# Side-chain replacements in a minibinder against a Bacillus nucleotidyltransferase

The target is a nucleotidyltransferase from Bacillus.

Target sequence: MLTSEMILNKLEENISTLKEFEVESIGIFGSHARNEAREDSDIDMVVRFKEGKKNFKRFMGLEQFVEELFLKEVDLVSEENVKPEILPYMRKDVKYVKGLQDNI

Starting minibinder: QLPEKLVVKQVIKDDDGDVFLKLRDPETGERYLALQDPDDKFDEGETLPVVSAERDGNTLHLRLPGAPRPYTAYRVRAQ

Predicted starting complex, target first:
């Protein structure tokens, strides 16, 4: 069973790849972030790309990468596309990968 | 194996103003990404019956009900 710590550590081990996808920030939320996930739960991830860098191919490649990394379904959502009514709940749970923002 | 229906898991707007869809075959768990036709507007959670499908490598050419043009859907993870 994947814990939030295991997911974040694995993503942190792959920081260089995340940077190649132009990821500014990426995190987990929902049941995996709360360590309440079931074995058949999808991993909920939220991503922000660097300004002007979100496109179909980059999103597709990133989603494929993270699903191969965990061998599980990943529900990748772009942060700017999260519905306003969901944002407060997501922000209470979300845990972001460290190391993508060098001292900024 | 060709999907008979696809669930719209996400609707995502990219920085160029295009909209793309994360789709899932509920029977097999296969997942796809497709650019939404500008004349269409699908909602998250919607189940789309597949009128017809043709596989071409890692892509599907799909006919969806009410859509004016076929969709090209790209498989996200190899099965």

All structures and binding effects described here are computed predictions, not measurements.

## 1. D15E

Binder Asp15, in a loop, hydrogen-bonds to the backbone of the target's Gly52, Lys53 and Lys54 and lies near the like-charged Glu80. D15E keeps the charge and adds a methylene group.

The prediction for D15E is a probably worse binder. Glu15 cannot be placed reliably, but the extra length plausibly carries the carboxylate out of register with the target's loop.

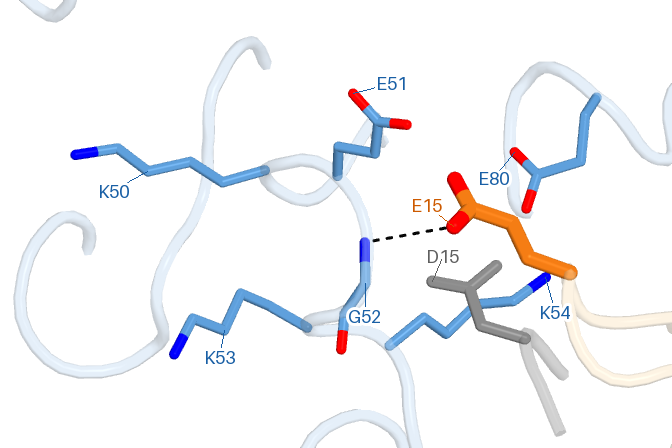
D15E, with the old side chain in gray, the new one in orange and target residues, including Gly52, Lys53, Lys54 and Glu80, in blue. Dashes in these pictures mark polar contacts in a single prediction; the discussion ignores those that don't recur across predictions.

## 2. D15Y

D15Y exchanges the same loop-binding aspartate for a large, uncharged aromatic residue.

This variant's predicted affinity probably sinks below the baseline. Its geometry is uncertain, though any relief of repulsion from target Glu80 seems insufficient to repay the loss of a short hydrogen-bond acceptor. The binder keeps Asp15.

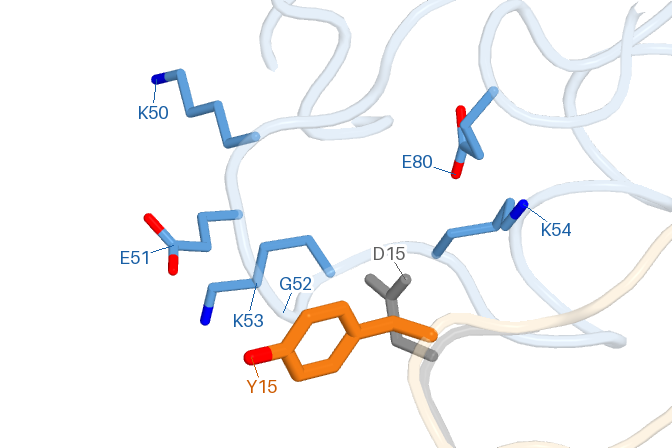
D15Y laid onto the baseline's pose, with target Lys50 through Lys54 and Glu80.

## 3. R31W and L33V

Both replacements fall on the binder's third strand. Arg31 forms salt bridges with target Glu67 and Glu73, while Leu33 rests on the target's helical Phe56, Phe59 and Met60.

With R31W and L33V, predicted binding goes down, and neither new side chain has a dependable position. Tryptophan forfeits the charge pairing and valine has less reach than leucine, so either or both could be responsible.

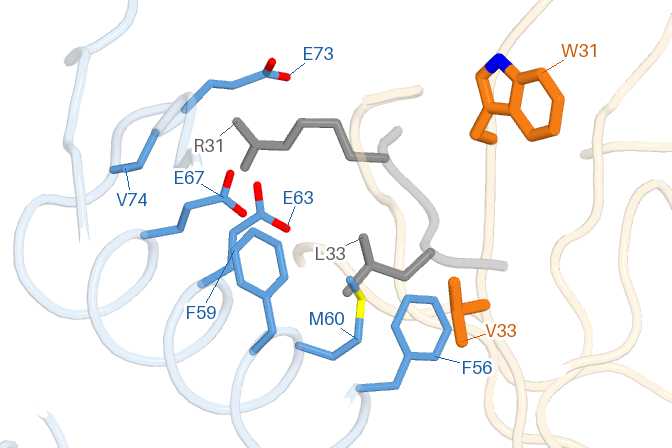
R31W and L33V, with target residues including Phe56, Phe59, Met60, Glu67 and Glu73.

## 4. F20V

Phe20, on the binder's second strand, lies against target Phe56 and Phe59. F20V substitutes a smaller, branched hydrophobic side chain.

Carrying F20V, the design is expected to bind more weakly than the baseline. The new contacts are unresolved; valine suits a strand but may be too short to meet the target's rings.

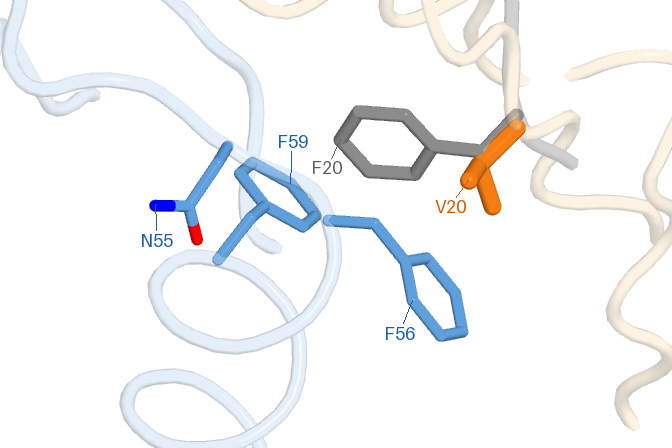
F20V beside target Asn55, Phe56 and Phe59.

## 5. F20K

F20K puts a long, flexible, positively charged side chain where the binder's ring meets target Phe56 and Phe59.

F20K is modelled as a probably poorer binder. Lysine finds no well-defined position, and its charge would presumably be costly to bury against this nonpolar surface.

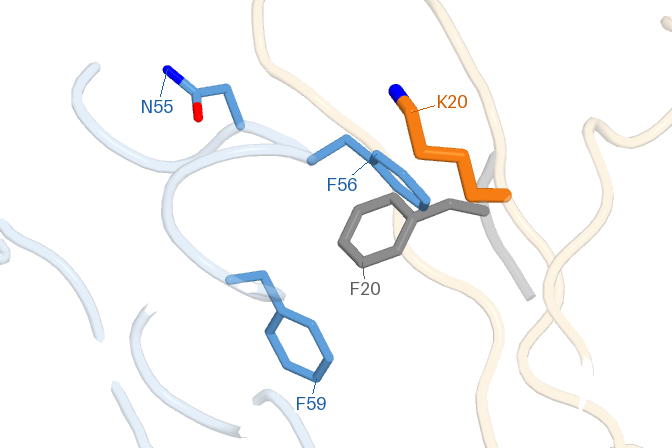
F20K with target Asn55, Phe56 and Phe59.

## 6. F20A

F20A removes the ring that touches the same target phenylalanines, leaving a methyl group.

The variant's computed affinity probably falls short of the baseline. No trustworthy pose emerges, but since alanine adds neither charge nor bulk, lost packing is the simplest explanation.

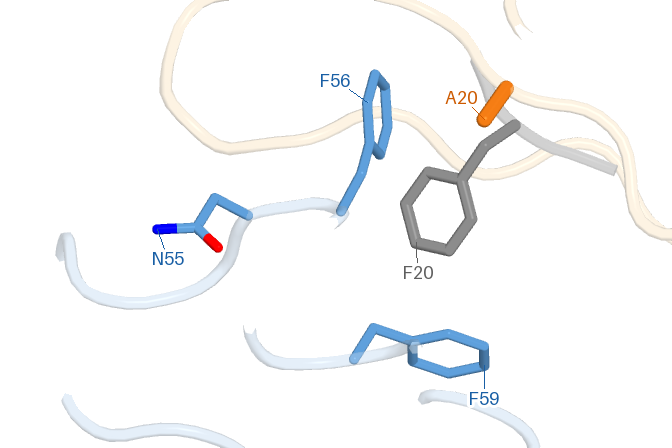
F20A alongside target Asn55, Phe56 and Phe59.

## 7. P68A

Pro68 sits in a binder loop without lasting target contact. P68A relaxes its backbone constraint.

For P68A, predicted binding stays put, and the baseline stands. The variant's pose is uncertain, but the position seems too remote from the target to matter much.

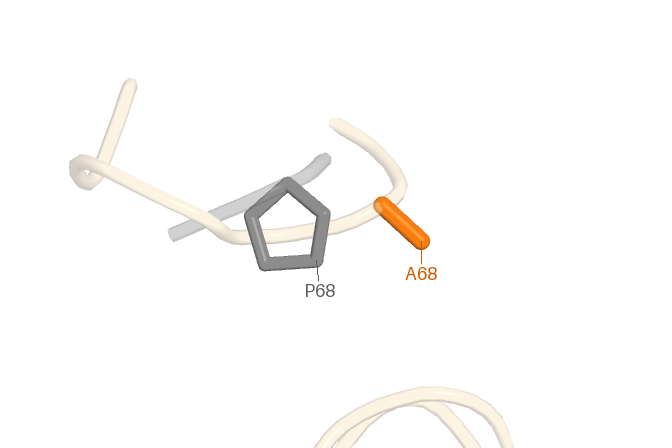
P68A, with no target residue near enough to be drawn.

## 8. R24Y

Arg24, on the binder's second strand, forms a salt bridge with target Glu73. R24Y replaces its charged group with a phenol ring.

With R24Y, the design is predicted to bind much like the baseline, and Arg24 stays. Although the tyrosine's contacts are unknown, the result suggests that this salt bridge contributes little, perhaps because binder Arg31 also pairs with that glutamate.

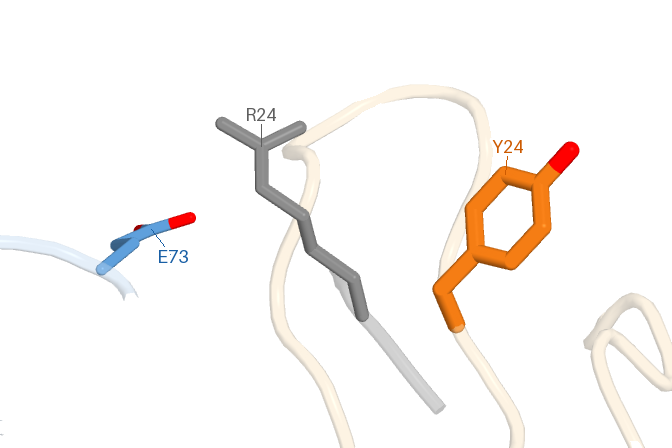
R24Y beside target Glu73.

## 9. G29H

Gly29, on the binder's third strand, only grazes target Glu73. G29H adds an imidazole side chain.

The modelling marks G29H as a probably neutral change, and it is not adopted. Histidine has no reliable placement, and added bulk at this margin appears neither useful nor harmful.

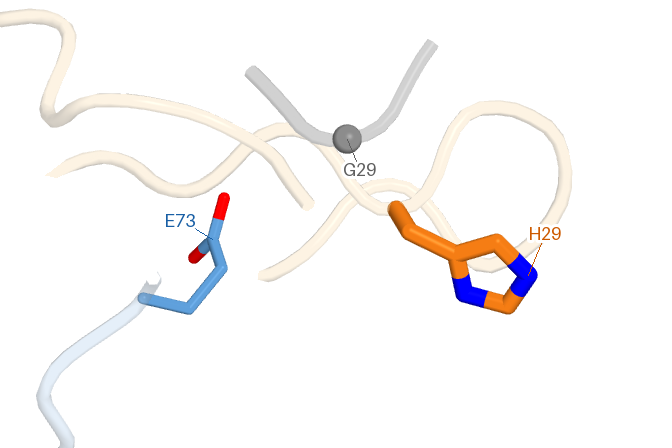
G29H with target Glu73.

## 10. K13Q and K22N

Binder Lys13, on the first strand, hydrogen-bonds through its backbone to target Lys54. Binder Lys22, on the second, forms salt bridges with target Glu63 and Asp75 and bonds to the backbone of Val74. K13Q and K22N turn both into neutral amides.

The variant's predicted affinity probably stays level with the baseline, which keeps both lysines. The new contacts are unresolved. A backbone bond can survive a side-chain change, and the salt bridges may barely repay the cost of shedding water, although the replacements could also offset each other.

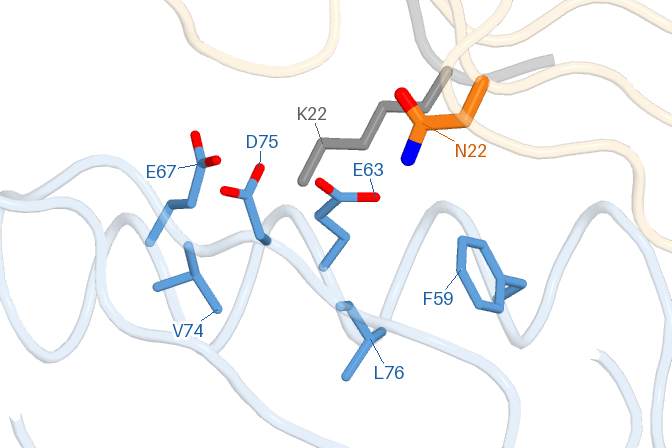
K22N among target residues including Glu63, Val74 and Asp75.

## 11. F20Y

F20Y retains the binder ring that meets target Phe56 and Phe59 and adds a hydroxyl.

Computed binding drops with F20Y. The tyrosine's position is uncertain, but its hydroxyl may crowd the site or lack a partner. Together with valine, lysine and alanine, this points to a need for a large, wholly nonpolar side chain.

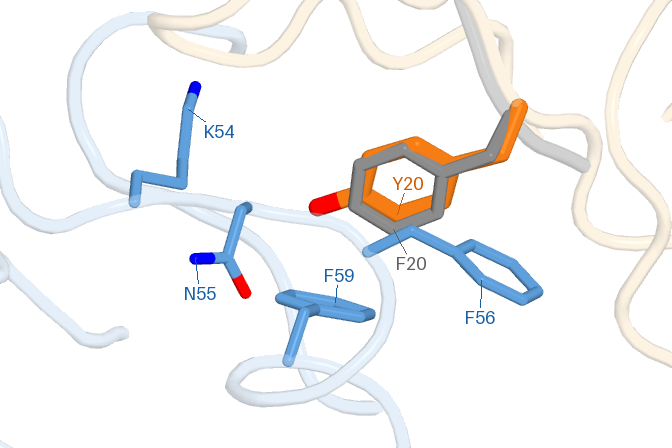
F20Y with target Lys54, Asn55, Phe56 and Phe59.

## 12. L33M

Binder Leu33 contacts target Phe56, Phe59 and Met60. L33M makes the side chain longer and unbranched.

Carrying L33M, the design is predicted to be a stronger binder, and it becomes the baseline. Met33 touches the same residues, while binder Asp14 loses its packing against target Lys54. The contacts alone do not explain the gain; flexible methionine, with its polarizable sulfur, may fit the aromatic rings more closely.

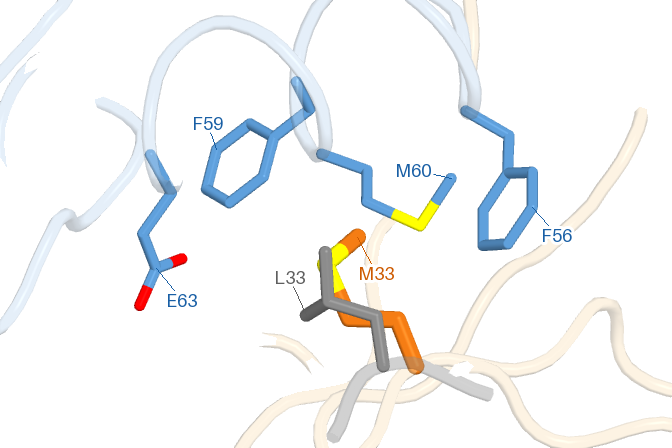
L33M facing target Phe56, Phe59, Met60 and Glu63.

## 13. A78I

Ala78, in the binder's C-terminal loop, makes no persistent target contact. A78I enlarges it on the baseline that now carries Met33.

A78I is predicted to be a probably neutral change and is set aside. Ile78 merely brushes target Gln64 and Glu68, polar residues that likely offer little hydrophobic surface.

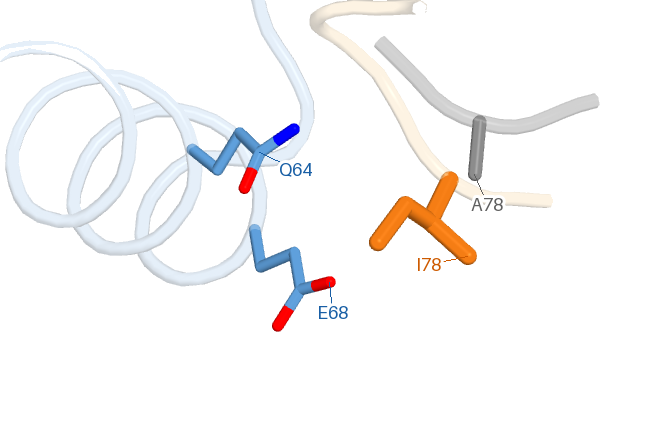
A78I near target Gln64 and Glu68.

## 14. D14H

Asp14, on the binder's first strand, leans against target Asn55. D14H replaces its carboxylate with a bulkier, mostly neutral ring.

The variant's predicted affinity probably sinks far below the baseline. Histidine cannot be located with confidence. Its shape or the lost charge may unsettle the neighboring hydrogen bonds made by binder Lys13 and Asp15.

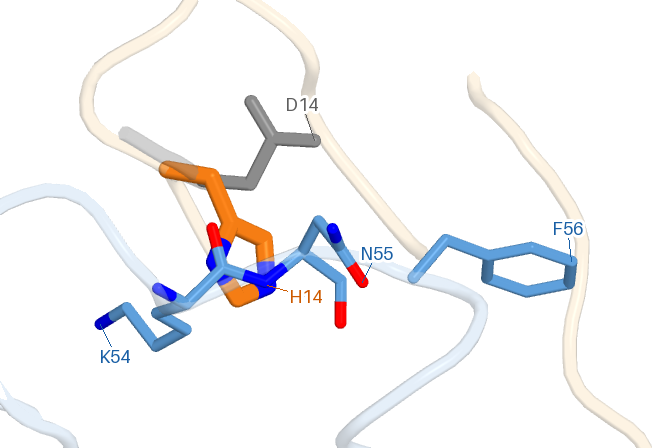
D14H laid onto the baseline's pose, with target Lys54, Asn55 and Phe56.

## 15. D14E and V76I

D14E lengthens the acidic side chain beside target Asn55. V76I enlarges a binder loop residue that touches target Glu63.

With this pair, predicted binding goes up, and both replacements join the baseline. Glu14 still contacts target Asn55 and now also rests against Phe56 and hydrogen-bonds to its backbone. Ile76 keeps the contact with target Glu63. The glutamate's longer reach is a plausible cause, but neither replacement is tested alone.

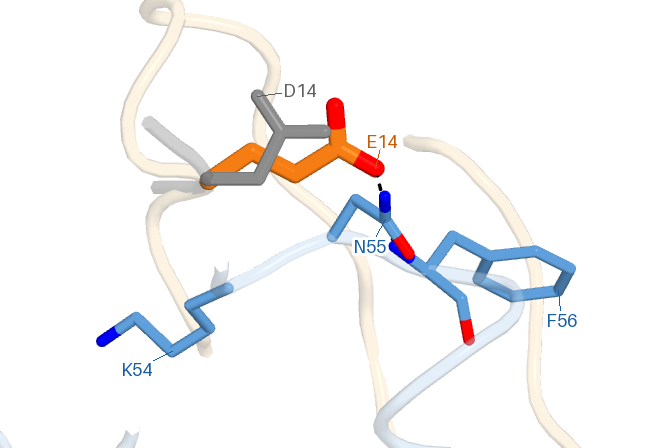
D14E beside target Lys54, Asn55 and Phe56.

## 16. D18G

Asp18, on the binder's second strand, has no sustained contact with the target. D18G removes its side chain.

Carrying D18G, the design is expected to bind far more strongly than the baseline, and the replacement is kept. Gly18 also stays clear of the target, but binder Ile76 gains contact with target Met60, and binder Ala78 with target Lys72. The effect appears indirect: glycine may ease the nearby turn, or losing the charge may reduce repulsion within this acidic stretch of the binder.

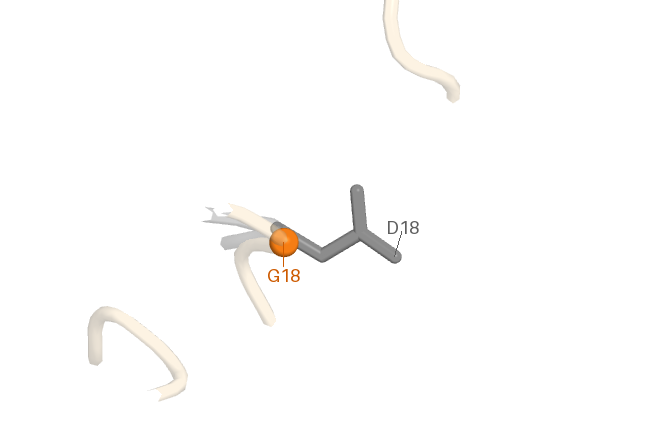
D18G, with no target residue close enough to appear.

## The resulting design

The best design carries D14E, D18G, L33M and V76I. It has a confidently modelled interface and is predicted to bind far better than the starting minibinder.

Final sequence: QLPEKLVVKQVIKEDDGGVFLKLRDPETGERYMALQDPDDKFDEGETLPVVSAERDGNTLHLRLPGAPRPYTAYRIRAQ

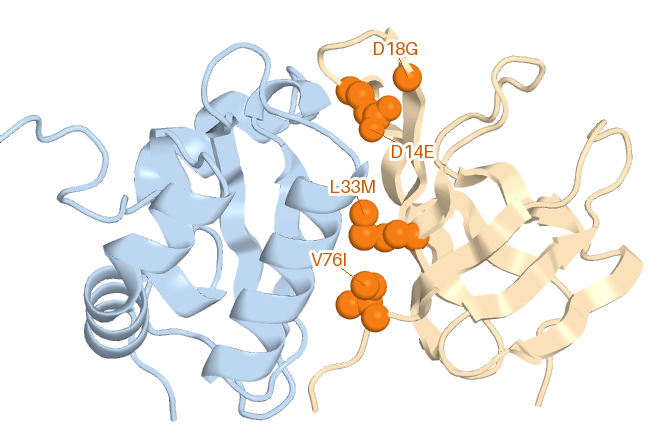
The whole final complex, with the target pale blue, the binder pale orange and side chains that differ from the start as orange spheres.

## What the target wants from a binder

The predictions favor nonpolar cover over the target's helical Phe56, Phe59 and Met60. Phenylalanine at binder position 20 and methionine at 33 are the best of the residues tried, supported by Ile12, Leu35, Tyr74 and Ile76. Along the target backbone from Gly52 to Phe56, they favor carboxylates of suitable reach: aspartate at binder position 15 and, tested only together with Ile76, glutamate at 14. Glycine is preferred to aspartate at nearby position 18.

Binder Lys22, Arg24 and Arg31 complement the target's acidic Glu63, Glu67, Glu73 and Asp75, although positions 22 and 24 appear tolerant of change. The predictions argue against smaller or more polar residues at binder position 20, larger ones at 15, histidine at 14, and the combination of Trp31 with Val33.